# A nanobody against an acyl carrier protein

A serine, the one on which acyl carrier proteins hang their phosphopantetheine arm, marks the edge of this site. Beside it lies a helical surface of leucines and valine, ringed by acidic side chains. The target is an acyl carrier protein from Verrucomicrobiota, and the binder is a nanobody.

Target: MKLEELRATIADLFEIEGSSLTLETPFQDQGVYDSLKVVLLMAELEDQAGLSVPPEKTQELQTLQDILTFAREQGKPIEE

Starting nanobody: QVQLQESGGGLVQAGGSLRLSCAASGSTLNIEGMGWYRQAPGKEREFVAGILRGGFPLYADSVKGRFTISRDNDTVYLQMNSLKPEDTAVYYCAAFVYDPGRKRRIRKYWGQGTQVTVSS

Predicted complex (target, then binder):
């Protein structure tokens, strides 16, 4: 999985305009939590990047940068 | 490619029940999840309940224990029990479709909404 593909997936899923989705842009603002979108994203990360995100970590992955950091820590970096 | 038709909304007294239905048609084989969202006047649309392809249910904390999502073929149901005035909203069905193969984009389809009004 490449970063550009992840960005496009997140933009579509969370309805963020692509030009507004930076590495630091939060996927979900204002405490609104959509567990269906989160589960769909986690499934995509496992399927396409081999990342298994523990349930206690899902709330910590709020930006592209968070996902990239997690992937690197797991030895499975997402390439640019 | 996916059309969604909601039904089952209406007016009910607090403590009452309603059952919403959402029938999906079109290219439904690639639906990875379906869900219910709601929007009260002046508020953003919020997640209520969802169901994955394999049947696993998901709920917002505000409805756990009161609402039950279920699926029969391409129709998804939301059983809403112990309704409160705070549940008053337009309820929208959504379907999430992954593009097959290498694209991995998620396409999202919405129904037109059905009004649920809970009087005190």

Every structure and outcome here comes from a model's prediction, and none from an experiment. Residues are numbered straight along each chain, with no antibody scheme.

At the start, the binder's framework residues Y37 and F47 meet the target's D34, CDR2 lies over L36 and V39, and CDR3 spans L13, L40 and several acidic residues. Each design is compared with the current lead, the best so far. Swaps always refer to the binder.

## G50R+F96I+R104I

Q: In CDR2, G50 grazes the target's L36. In CDR3, F96 nestles among L13, L36, K37 and L40, while R104 bonds to T9, pairs with E44 and touches Q48. What comes of G50R+F96I+R104I?

A: By the model, this design is far less likely to bind, and the start remains the lead. No reliable pose emerges, so we cannot tell which swap is responsible.

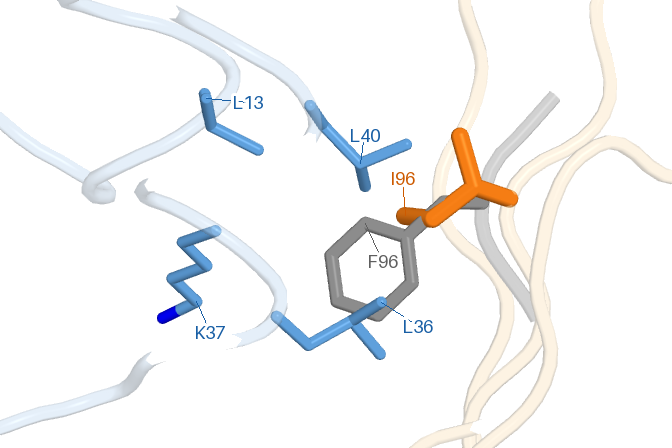
F96I laid onto the earlier pose beside L13, L36, K37 and L40, with the old side chain gray, the new one orange and the target's residues blue. Only one of the repeated predictions is pictured each time, with dashes for its possible hydrogen bonds; the text follows the consensus of the predictions, so the two can differ.

## E32R+L52I

Q: E32 in CDR1 brushes the target's L40, and L52 in CDR2 rests on V39. How does E32R+L52I fare?

A: Binding becomes more likely in the prediction, making this the current lead. R32 leans on L40 and forms a salt bridge with D47, while I52 reaches both V39 and L40. Reversing a charge near an acidic patch plausibly helps, as may the fuller hydrophobic cover, but neither swap is tested alone.

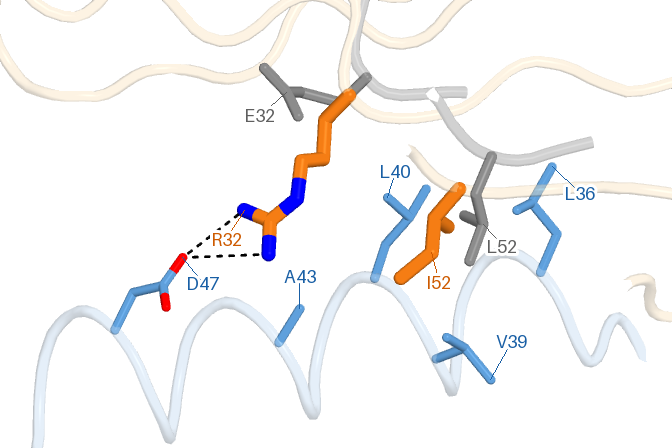
E32R and L52I with the target's V39, L40 and D47.

## G33A

Q: G33 in CDR1 only skims the target's L40. What does the added methyl group of G33A do?

A: The model rates it less likely to bind, so glycine stays. A33 does touch L40, but the binder's I52 loses its hold on that leucine. The methyl may take up room that a neighbour uses better.

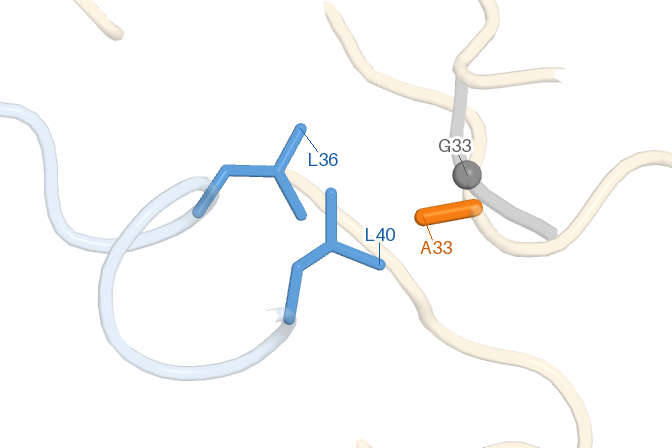
G33A beside the target's L36 and L40.

## F96L

Q: The ring of F96 sits among the target's L13, L36, K37 and L40. What happens with F96L, smaller but still hydrophobic?

A: Predicted binding is far less likely, and the swap is dropped. L96 keeps L36, K37 and L40 but misses L13, and the pose shifts, pulling the binder's F47 off D34. The broad ring probably fills this hollow in a way leucine cannot.

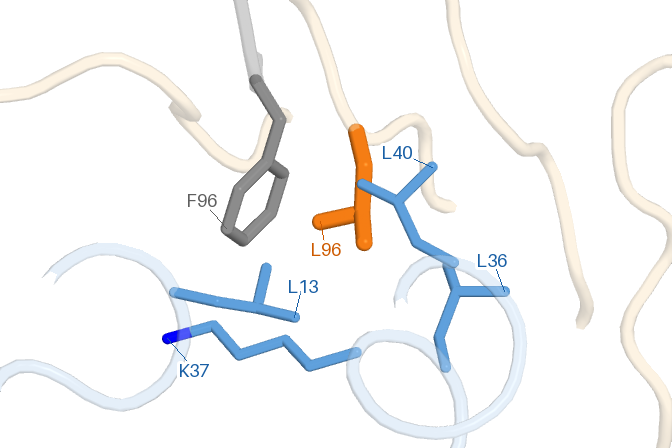
F96L among the target's L13, L36, K37 and L40.

## L58D+Y98S+R104K

Q: L58 in CDR2 covers the target's L36 and V39. In the current lead's CDR3, Y98 lies against E44 and R104 hydrogen-bonds to Q48. Where does L58D+Y98S+R104K leave us?

A: With a design far less likely to bind, by the model, and the same lead. D58 hydrogen-bonds to S35 but gives up the hydrophobic contacts, S98 holds nothing steadily, and K104 hardly reaches Q48. The lost packing may explain it, though the swaps cannot be separated.

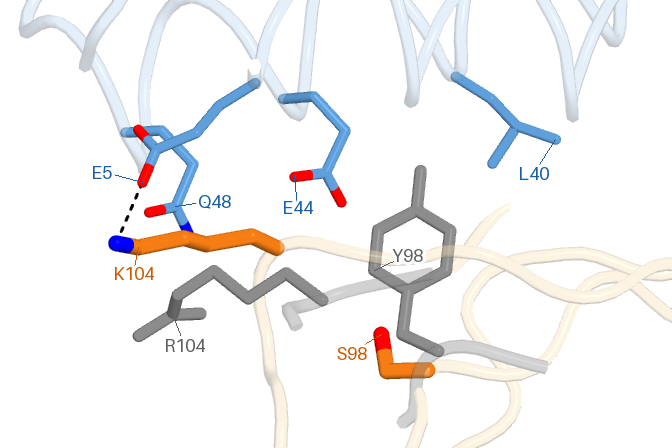
R104K and Y98S near the target's L40, E44 and Q48.

## R104L

Q: R104 lies along the target's Q48 and hydrogen-bonds to it. What is the effect of R104L?

A: It is less likely to bind, the model says, and arginine stays. Yet L104 touches M1, E5 and Q48, and its backbone bonds to T9. The side-chain bond to Q48 is gone, but the contacts offer no clear explanation.

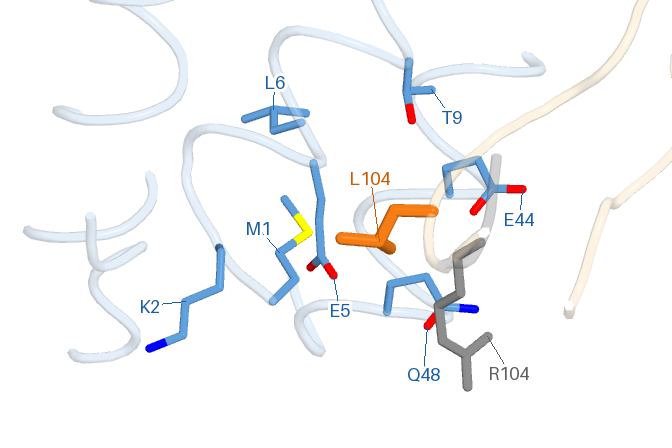
R104L, with the old binder laid onto the new pose, near the target's M1, E5, T9 and Q48.

## L58V+K103P+R104H

Q: L58 covers the target's L36 and V39, K103 in CDR3 has no lasting partner, and R104 holds Q48. What about L58V+K103P+R104H?

A: The model finds this design more likely to bind, and it becomes the current lead. V58 settles against S35 and L36, P103 grazes E44, and H104 rests on E5 with its backbone bonded to T9. Proline may stiffen the loop while valine preserves hydrophobic cover, but the credit belongs to the set.

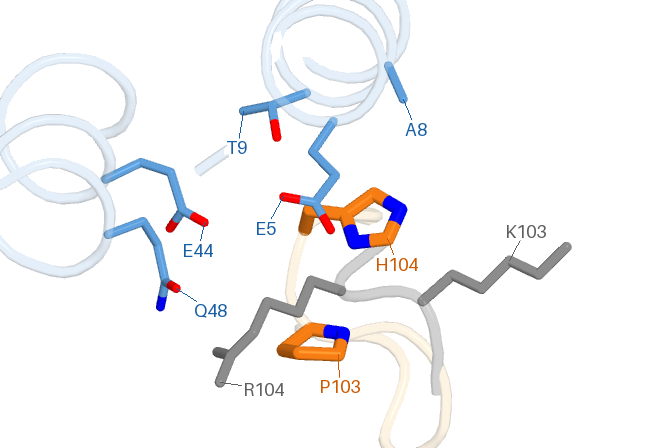
R104H and K103P with the target's E5, T9 and E44.

## K108D

Q: K108 in CDR3 forms a salt bridge with the target's E15 but sits near the like-charged K37. How does K108D balance out?

A: It is about as likely to bind, by the model, and lysine is kept. D108 escapes the repulsion from K37 but now faces a like charge in E15. With both charges close by, neither sign seems to have a clear advantage.

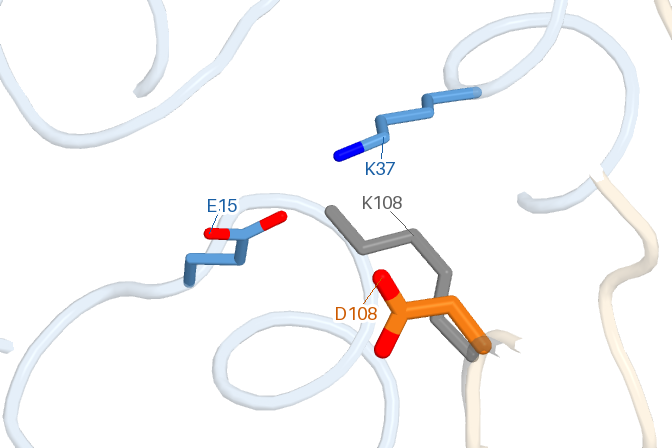
K108D near the target's E15 and K37.

## I106R

Q: I106 in CDR3 presses on the target's L13, and its backbone hydrogen-bonds to D12. What does I106R bring?

A: A design the model considers less likely to bind, so the lead stands. R106 keeps the backbone bond and gains a salt bridge with E44, but leaves L13, and the binder's H104 loses its bond to T9. The new ion pair apparently does not repay those losses.

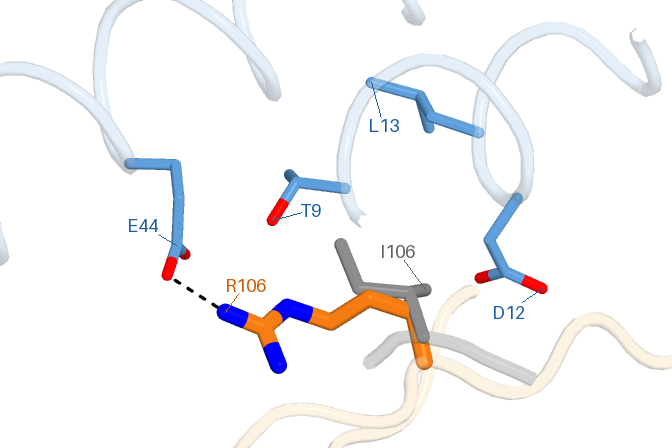
I106R with the target's D12, L13 and E44.

## I106N

Q: Take the same isoleucine, lying on the target's L13 and bonded to D12. What follows from I106N, which is uncharged and similar in size?

A: This one is far less likely to bind in the model and is set aside. N106 retains only the backbone bond to D12, while the binder's H104 lets go of E5 and T9. Both polar replacements abandon L13, suggesting that hydrophobic contact here steadies the surrounding loop.

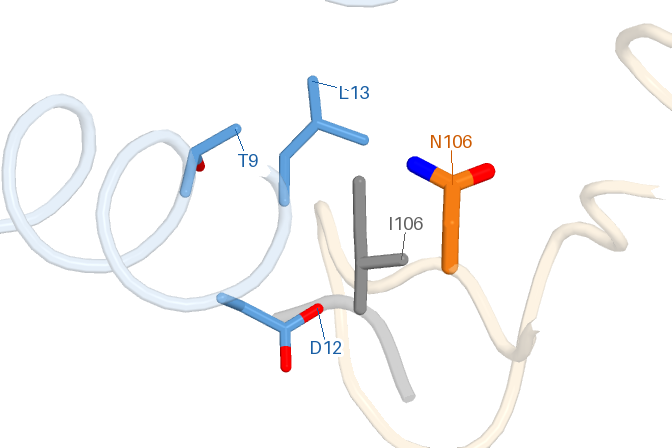
I106N beside the target's T9, D12 and L13.

## G50L+Y98N+H104Y

Q: G50 lightly touches the target's L36, Y98 hydrogen-bonds to E44, and H104 meets E5 and T9. How does G50L+Y98N+H104Y compare?

A: The model makes binding far less likely and finds no dependable pose, leaving the lead unchanged. Both designs that enlarge G50 end this way, which hints at crowding near L36, but each carries other swaps too.

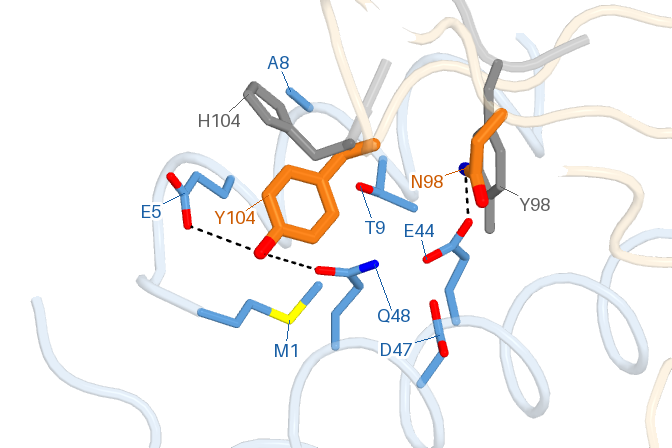
H104Y and Y98N near the target's E5, T9 and E44.

## G33E+I106R

Q: G33 skims the target's L40, and I106 holds D12 and L13. What results from G33E+I106R?

A: Far less likely to bind is the model's verdict, with no trustworthy pose, and neither swap is kept. I106R alone does less harm, so G33E probably adds to it, perhaps by forcing a charge against L40.

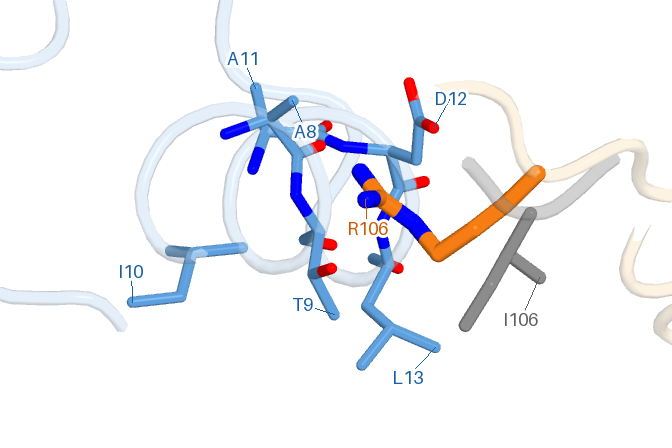
I106R laid onto the earlier pose near the target's T9, D12 and L13.

## F56D

Q: F56 in CDR2 has no steady contact with the target. What should we expect of F56D?

A: By the model it is more likely to bind, and it takes over as the current lead. D56 has no steady partner either, so the contacts do not explain the gain.

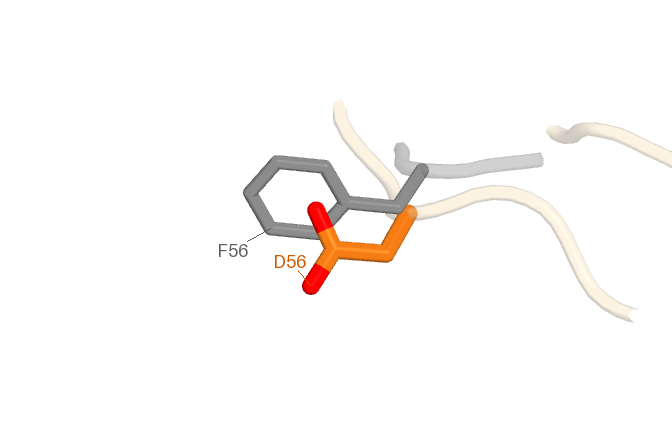
F56D, with no target residue close enough to be drawn.

## F96L in the F56D design

Q: The lead has changed since F96 was last swapped, though the ring still touches the target's L13, L36, K37 and L40. How does F96L fare here?

A: Again it is far less likely to bind, by the model, and phenylalanine stays. As before, L96 falls short of L13 and the binder's F47 slips off D34. The repeat suggests that the ring helps seat the whole interface.

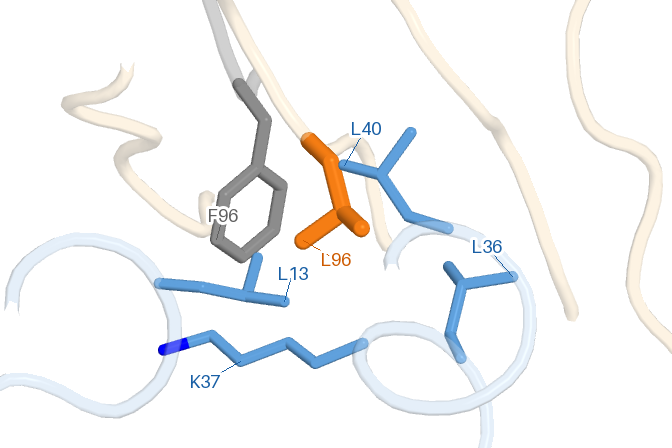
F96L with the target's L13, L36, K37 and L40.

## G33A in the F56D design

Q: G33 still makes only a glancing contact with the target's L40. What does G33A do in this setting?

A: The predicted chance of binding falls steeply, so glycine is retained. A33 touches L40, but the binder's H104 loses a backbone bond to T9. The neighbours disturbed differ from last time, yet both results suggest little tolerance for a side chain here.

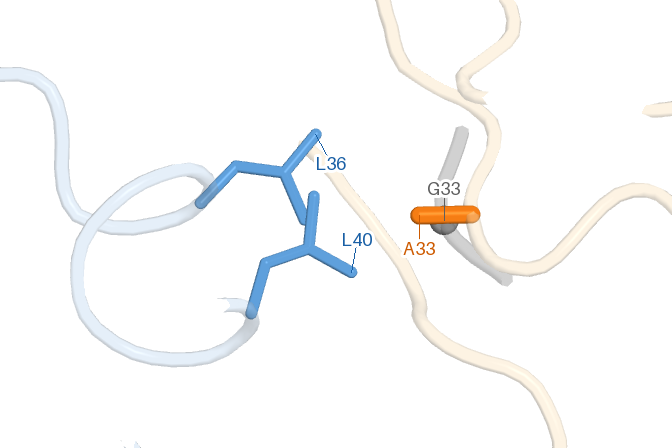
G33A next to the target's L36 and L40.

## Y98R

Q: Y98 lies against the target's E44, with D47 nearby. What comes of Y98R?

A: The design is more likely to bind, according to the model, and becomes the current lead. R98 forms salt bridges with E44 and D47, so a long, positive side chain seems well matched to this acidic pair. The binder's F96 loses touch with L13 even as the design improves, so that contact alone probably does not explain the ring's value.

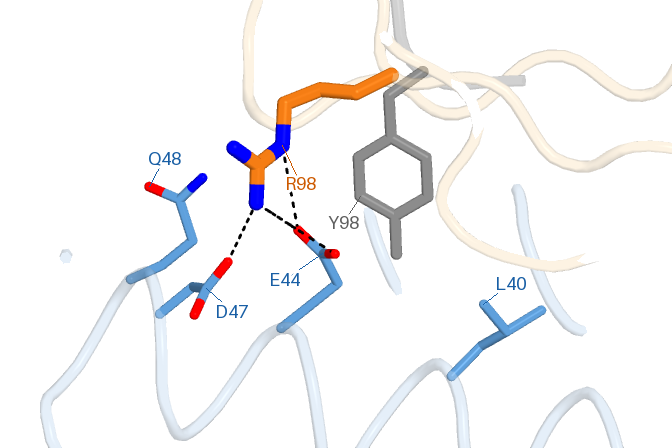
Y98R with the target's E44 and D47.

## H104F

Q: H104 rests on the target's E5, with its backbone bonded to T9. What does H104F change?

A: Binding is neither more nor less likely to any clear degree, by the model, and histidine stays. F104 keeps both contacts and adds A8. Either ring appears to serve, and the backbone bond needs no particular side-chain chemistry.

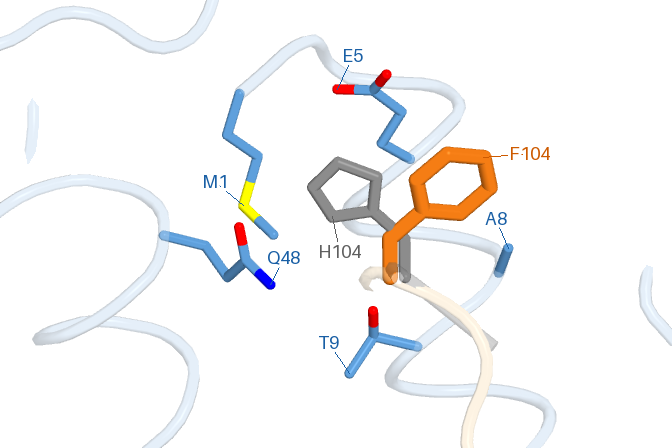
H104F with the target's E5, A8 and T9.

## What this target wants

The best design carries E32R+L52I+F56D+L58V+Y98R+K103P+R104H. By the model it is far more likely to bind than the start, and its interface is confidently predicted.

Final nanobody: QVQLQESGGGLVQAGGSLRLSCAASGSTLNIRGMGWYRQAPGKEREFVAGIIRGGDPVYADSVKGRFTISRDNDTVYLQMNSLKPEDTAVYYCAAFVRDPGRPHRIRKYWGQGTQVTVSS

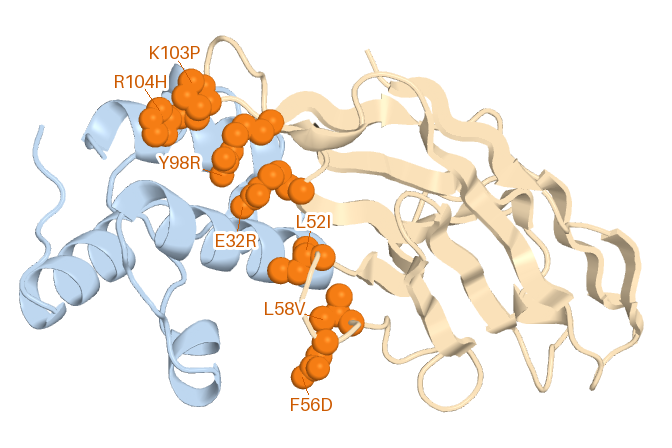
The final complex, target pale blue and binder pale orange, with side chains that differ from the start as orange spheres.

The predictions favor a hydrophobic centre. The binder's F96 sets its ring against the target's L36, K37 and L40, I106 covers L13, and I52 and V58 cover L36, V39 and L40. Framework residues Y37 and F47 hold the target's D34, though neither is varied.

Around that centre they favor positive charge facing acidic patches. The binder's R32 and R98 pair with E44 and D47, and R105 with D12, while backbone bonds from positions 104 and 106 reach T9 and D12. Histidine or phenylalanine suits 104, either charge is tolerated at 108, and aspartate is preferred to phenylalanine at 56 for reasons unseen.

They disfavor shrinking F96, making 106 polar, and adding a side chain at G33 or, less certainly, G50. A new contact, even a salt bridge, is no predicted gain if it costs the packing around it.